The target was the citrate lyase acyl carrier protein from Spirochaetota: MNIVHEASSGTNESGDARITVSPNPSGGLSLELRGPSVARYGDDIRAAALSTLGSLGVTDATVSITEKGALDATIRARLAAACGRAADVGVTPWEAFK

The starting binder was a nanobody, numbered sequentially along its chain: QVQLVESGGGLVQAGGSLRLSCAVSGRASAYAAMGWFRQAPGKEREFVAGIFSVGGKTYVADSAKGRFTISRDNAKNSVYLQMDSLKPEDTALYYCAAAKNYRRNGVPDPSSYDYWGQGTQVTVSS

Predicted structure:
Amino acid sequence: MNIVHEASSGTNESGDARITVSPNPSGGLSLELRGPSVARYGDDIRAAALSTLGSLGVTDATVSITEKGALDATIRARLAAACGRAADVGVTPWEAFK
Amino acid sequence: QVQLVESGGGLVQAGGSLRLSCAVSGRASAYAAMGWFRQAPGKEREFVAGIFSVGGKTYVADSAKGRFTISRDNAKNSVYLQMDSLKPEDTALYYCAAAKNYRRNGVPDPSSYDYWGQGTQVTVSS
Repeated sequence: MNIVHEASSGTNESGDARITVSPNPSGGLSLELRGPSVARYGDDIRAAALSTLGSLGVTDATVSITEKGALDATIRARLAAACGRAADVGVTPWEAFK
Repeated sequence: QVQLVESGGGLVQAGGSLRLSCAVSGRASAYAAMGWFRQAPGKEREFVAGIFSVGGKTYVADSAKGRFTISRDNAKNSVYLQMDSLKPEDTALYYCAAAKNYRRNGVPDPSSYDYWGQGTQVTVSS
């Protein structure tokens, strides 16, 4: 999956994450993570994000995650949606279409 | 914050094998790249092998190609370096390193890595 423009998913509300995906001009993966859960669960959130990118075949992207108590499942869903939009895919290309 | 602890070093005769382990205090799968570097006395730290989180692609330095294999076990939060056909020139302090993010061409560059272990000594005798 090729990221061709910036796109976002999610909100800044409690229990959610705002995720923005854009092309990475340097190549490779750049993942920025912010939110109240980062100090304790930052590694779990990064692992969930990297796993989702792997399932989608996204090897080159800039990803910004701002979460407010989001669960791993929410992170995965928002990231998959943002990636689908950023690659101009008409549906979310996770579990249902693997 | 994250700690990387290398083990498995030691004294081995030329032609022998060792397996190095790098234990990650957090989740190894949280890092976009993990790598092994080595430093012999009087030399600069050099890249040995690296592995990407996404796709699992590996890179091995020309000096180690065909002899060393890097792998990762996310369930055990560990990265391994299998070293076969060891030569006296492989004698060095071996470091595990982790990167939160990676540039496509930055894997062999030590400045691409955010966290470093203390190292484990490998000594290969004739």

The site on the target comprised a loop (S26 to G28), the following strand (L29 to L31), a helical face from D43 to G54, and loop residues around T59. The binder's CDR1 met the helix, CDR2 lay near target L29 and T59, and CDR3 followed the strand and first loop. All structures and effects described here came from computer prediction and may not reflect real binding. Each variant was built on the best design so far, called the reference.

## Variant 1: A32D/N101D

With A32D/N101D, the predicted interface was far worse than the reference's. In CDR1, A32 had grazed target L50, while N101 in CDR3 had rested on target S30 and hydrogen-bonded to the backbone of target L31. Burying either new carboxylate could have been costly, but no reliable pose emerged to show this.

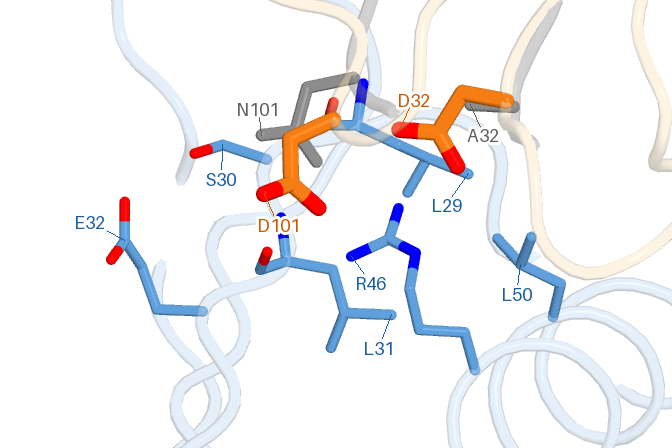
A32D/N101D laid onto the reference pose near target S30, L31 and L50, with old side chains gray, new ones orange and target residues blue. Here and below, any dashes link polar atoms that lie close in one sampled model; the text follows the consensus of the predictions, so the two can differ.

## Variant 2: Y31L/R103W

Swapping in Y31L/R103W gave a weaker predicted binder. In CDR1, Y31 had brushed target D43 and L50, and leucine reached only L50. In CDR3, R103 had packed against target S26, whereas tryptophan merely skimmed target G27 and L29. Binder Y102 also lost its hydrogen bond to the backbone of target T59. Either replacement could have been responsible.

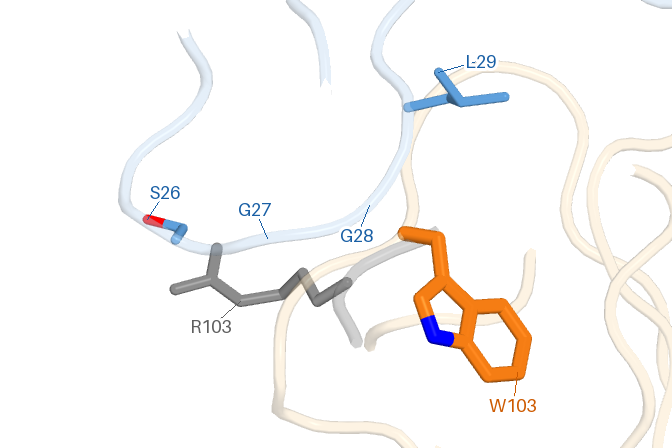
R103W beside target S26, G27, G28 and L29.

## Variant 3: Y102S

Incorporating Y102S boosted predicted affinity. The CDR3 tyrosine had covered target G28 and L29 and bonded to the backbone of target T59. Serine gave up those contacts, kept the backbone pairing with target L29 and added a second hydrogen bond to that residue's backbone. A short hydroxyl side chain apparently suited the strand edge. This variant became the reference.

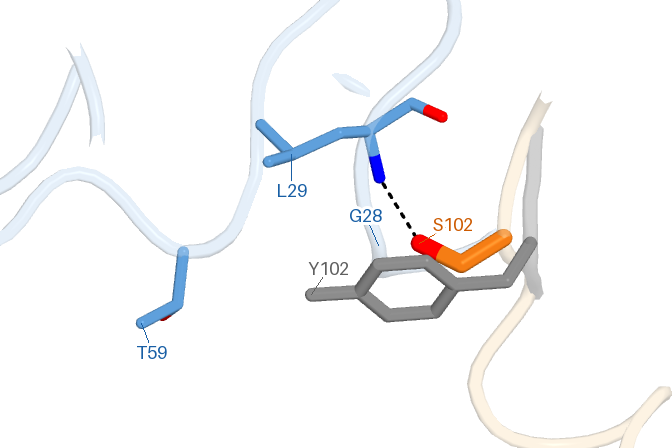
Y102S with target G28, L29 and T59.

## Variant 4: V54S

When the binder carried V54S, its computed affinity fell sharply. This CDR2 valine had nestled among target L29, L50, G54 and T59. Serine offered only a hydrogen bond to the backbone of target V58, probably a poor exchange for filling a largely nonpolar patch.

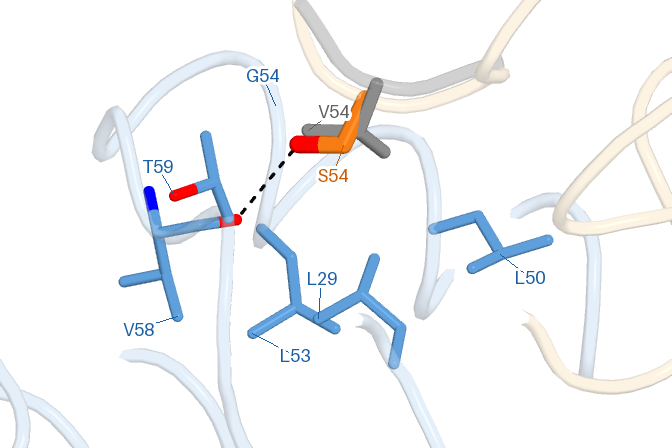
V54S among target L29, L50, G54, V58 and T59.

## Variant 5: K100L

K100L was expected to leave binding about the same. Like lysine, leucine at this CDR3 position leaned on target R46 and hydrogen-bonded to it through the backbone, so the positive charge seemed dispensable. Binder N101 lost its own bond to target R46, and the reference kept lysine.

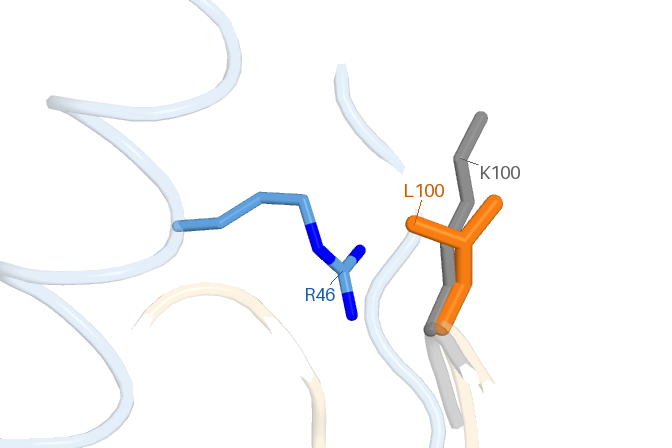
K100L next to target R46.

## Variant 6: K100R/N101R

In the K100R/N101R variant, modelled recognition of the target was far poorer. Both original residues had hydrogen-bonded to target R46, and N101 had also gripped the strand. Two arginines may have crowded the strand and repelled R46, though the pose was too uncertain to tell.

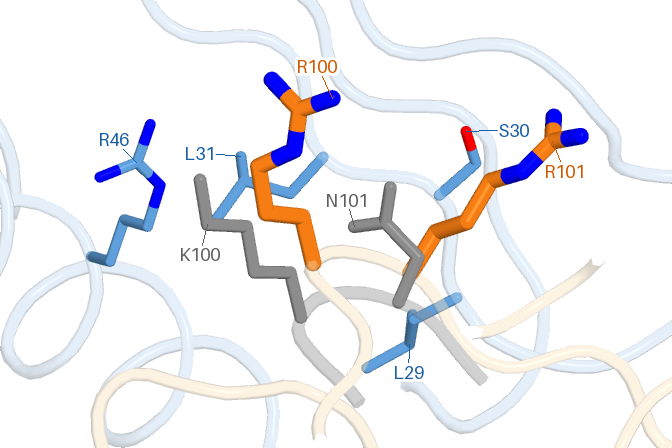
K100R/N101R near target L29, S30, L31 and R46.

## Variant 7: Y31L

Y31L alone gave a better predicted interface. In the current reference, tyrosine had hydrogen-bonded to target D43, while leucine just touched target L50. CDR1 resettled: A32 gained packing on target L50, R27 shifted its packing from target D44 to D43, and A30 lost a backbone bond to target R46. These exchanges did not clearly explain the gain. Y31L was carried forward, and it cast suspicion on R103W in variant 2, although position 102 had changed since then.

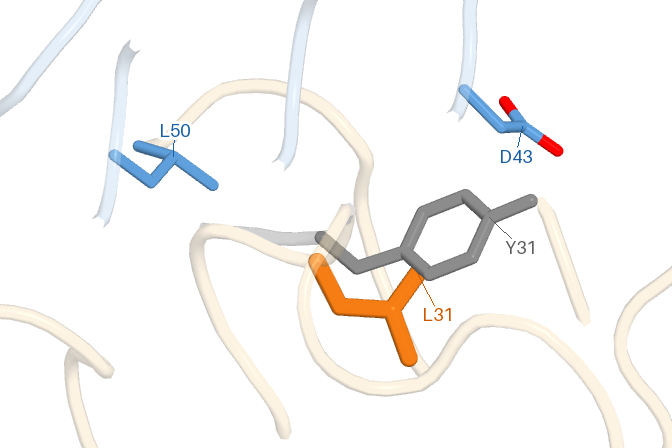
Y31L with target D43 and L50.

## Variant 8: R104P

Swapping in R104P left a much weaker binder in the prediction. This CDR3 arginine had made backbone hydrogen bonds with target S26 and G27, packed on both, and formed a salt bridge with target D60. Proline retained only the packing on G27, plausibly because it has neither a backbone NH nor a charge.

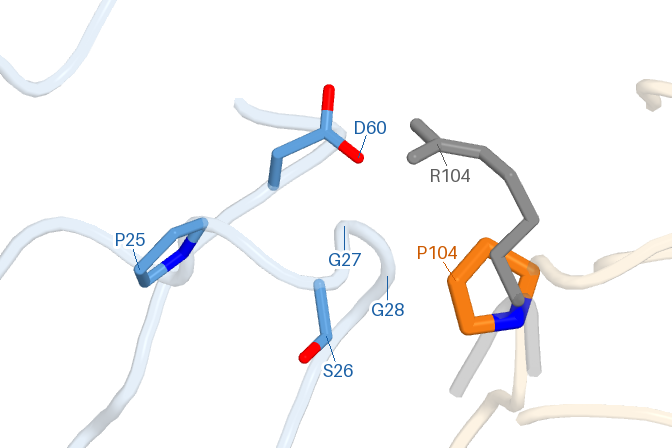
R104P beside target S26, G27 and D60.

## Variant 9: A30T/S102N

Incorporating A30T/S102N greatly reduced modelled affinity. In CDR1, threonine added target R46 to alanine's contact with target D43. Asparagine kept the backbone pairing with target L29 but lacked serine's second bond. Binder A32 also came off target L50, and binder R104 stopped packing on target G27. The lost bond was a plausible cause, but neither replacement was tested alone.

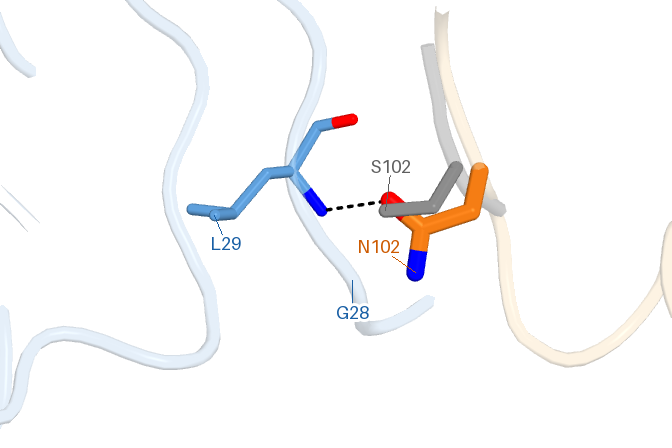
S102N with target G28 and L29.

## Variant 10: K100L

With K100L on the newer reference, predicted affinity held roughly steady. Leucine again preserved the packing and backbone bond with target R46. Binder A30 regained its bond to that arginine, while A32 lost its packing on target L50 and R104 lost a backbone bond to target G27. Lysine stayed.

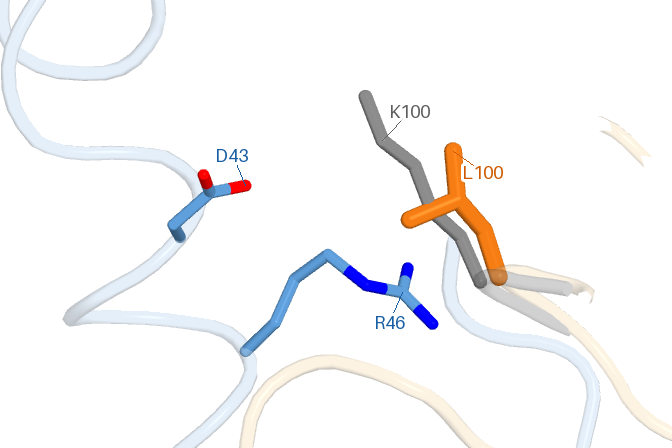
K100L near target D43 and R46.

## Variant 11: S29L/V54F

S29L/V54F was expected to weaken binding severely. Binder S29 in CDR1 had lightly touched target R46, A47 and L50, and V54 had sat against target L29, G54 and T59. Either larger side chain might have overfilled its space, but no dependable pose was obtained.

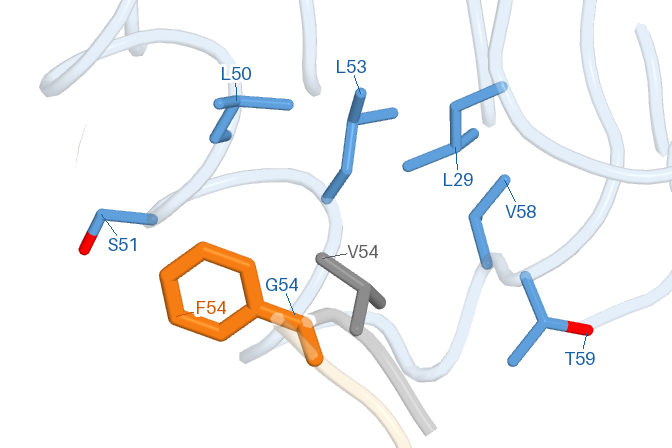
V54F among target L29, L50, L53, G54 and T59.

## Variant 12: M34F/R103P

In the M34F/R103P variant, predicted recognition improved. Position 34 in CDR1 made no steady target contact with either residue. Proline gave up arginine's hydrogen bond to target S26 and only brushed target G27. Binder F52 gained packing on target G27 and N101 on target L31, although K100 drew near the like charge of target R46 and contacts with target S26, L50 and G54 were lost elsewhere. Proline may have stiffened CDR3, or phenylalanine may have adjusted the core beneath the loops. Both entered the reference.

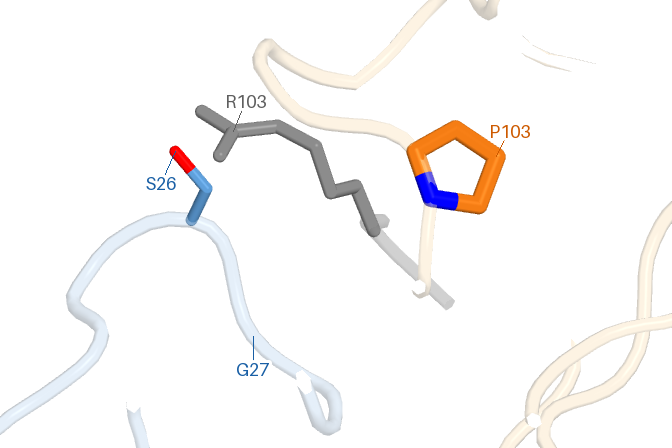
R103P beside target S26 and G27.

## Variant 13: G55A/N105R

The computed interface for G55A/N105R was worse than the reference's. Alanine in CDR2 grazed target T59, as glycine had. Arginine in CDR3 turned a faint contact with target S26 into packing and a backbone hydrogen bond. However, binder V54 lost target L50, which may have outweighed those additions.

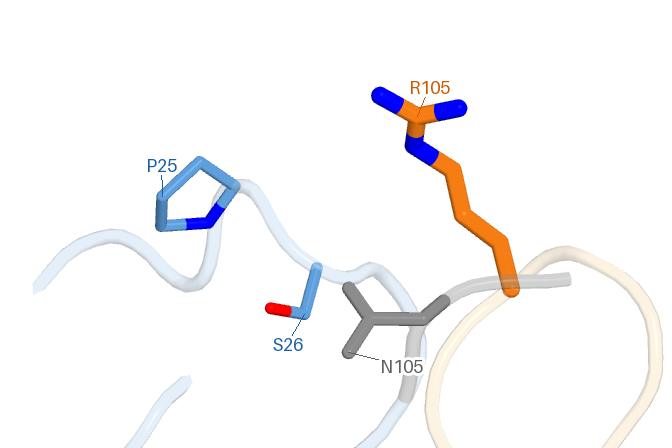
N105R near target P25 and S26, with the old binder laid onto the new pose.

## Variant 14: P103Y

Swapping in P103Y produced a far weaker predicted binder. Proline had sat lightly by target G27, whereas tyrosine packed on target S30, seemingly displacing binder N101. Binder F52 left target G27, and K100 lost its backbone bond to target R46. A new salt bridge from binder K57 to target D60 did not compensate.

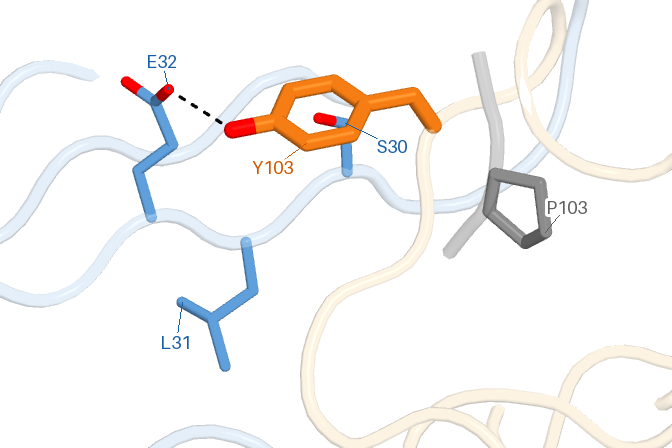
P103Y by target S30, L31 and E32, with the old binder laid onto the new pose.

## Variant 15: S29G

Incorporating S29G made little difference to expected affinity. Glycine made the same faint contacts with target R46, A47 and L50, suggesting that the hydroxyl contributed little. The reference kept serine.

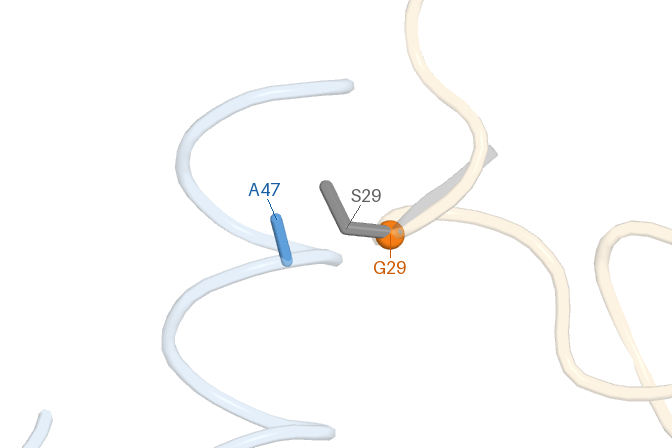
S29G near target A47.

## Variant 16: P103F

When the binder carried P103F, its modelled affinity dropped steeply. Like tyrosine, phenylalanine traded the touch on target G27 for packing on target S30, and the same K57 salt bridge appeared. Binder F52 again left target G27, while N101 lost both target S30 and its bond to the backbone of target L31. The shared problem was probably the aromatic ring rather than tyrosine's hydroxyl.

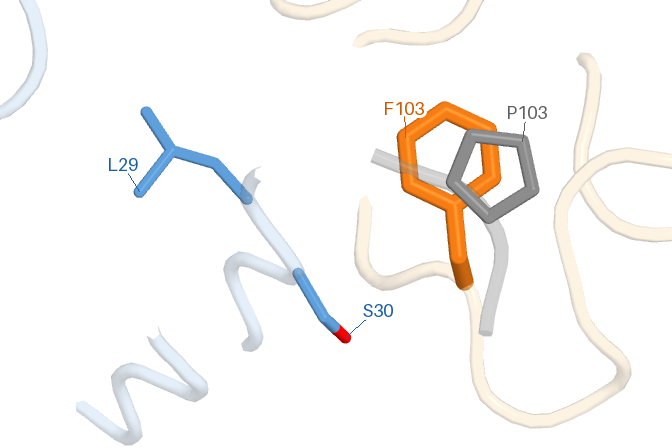
P103F by target L29 and S30, with the old binder laid onto the new pose.

## Variant 17: A32R/N101V

A32R/N101V was predicted to weaken binding greatly, and no trustworthy pose was found. A32 had lain just within reach of target L29 and L50, an unpromising place for a long, charged side chain. Valine could not supply the amide with which N101 had probably bonded to target L31 and R46. The two effects could not be separated.

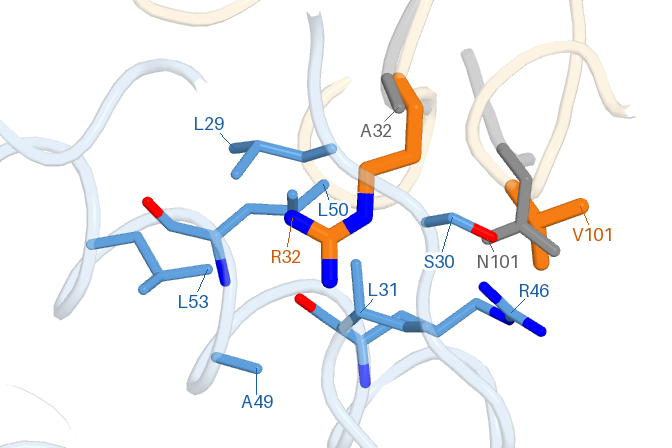
A32R/N101V laid onto the reference pose near target L29, L31, R46 and L50.

## What the target wanted

The best design was variant 12, which carried Y31L/M34F/Y102S/R103P relative to the start. Its interface was confidently modelled, and its predicted binding was far better than that of the starting nanobody.

Its sequence was: QVQLVESGGGLVQAGGSLRLSCAVSGRASALAAFGWFRQAPGKEREFVAGIFSVGGKTYVADSAKGRFTISRDNAKNSVYLQMDSLKPEDTALYYCAAAKNSPRNGVPDPSSYDYWGQGTQVTVSS

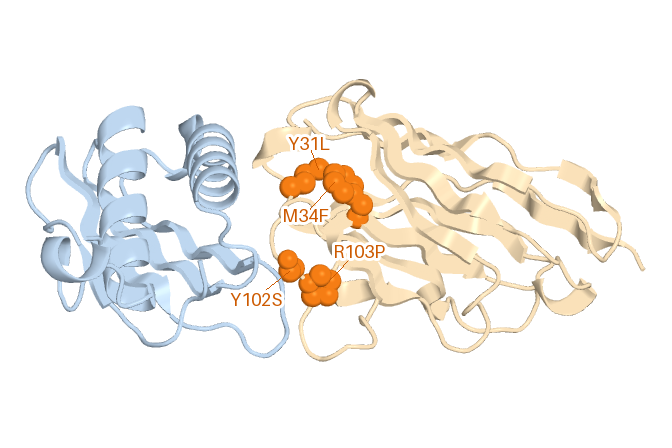
The final complex, with the target pale blue, the binder pale orange and side chains that differ from the start as orange spheres.

The predictions favored short polar side chains along the target's strand: binder N101 bonding to target L31 and R46, and binder S102 bonding twice to the backbone of target L29. Every variant that replaced N101 fared far worse, though each also carried a second replacement. A compact hydrophobic residue suited binder position 54, against target L29, L50 and T59, with binder F52 covering target G27 and G28. At the helix, binder R27 paired with target D44, A30 packed on target D43, and leucine was preferred to tyrosine at binder position 31.

Binder position 100 accepted lysine or leucine against target R46, and position 29 accepted serine or glycine. Proline, introduced alongside F34, suited binder position 103 but was disfavored in place of R104 next door. The clearest things to avoid were aromatic rings at 103, proline at 104 and serine at 54. Charged residues at binder positions 32 and 101 and added bulk at 54 also looked unfavorable, on the weaker evidence of paired replacements.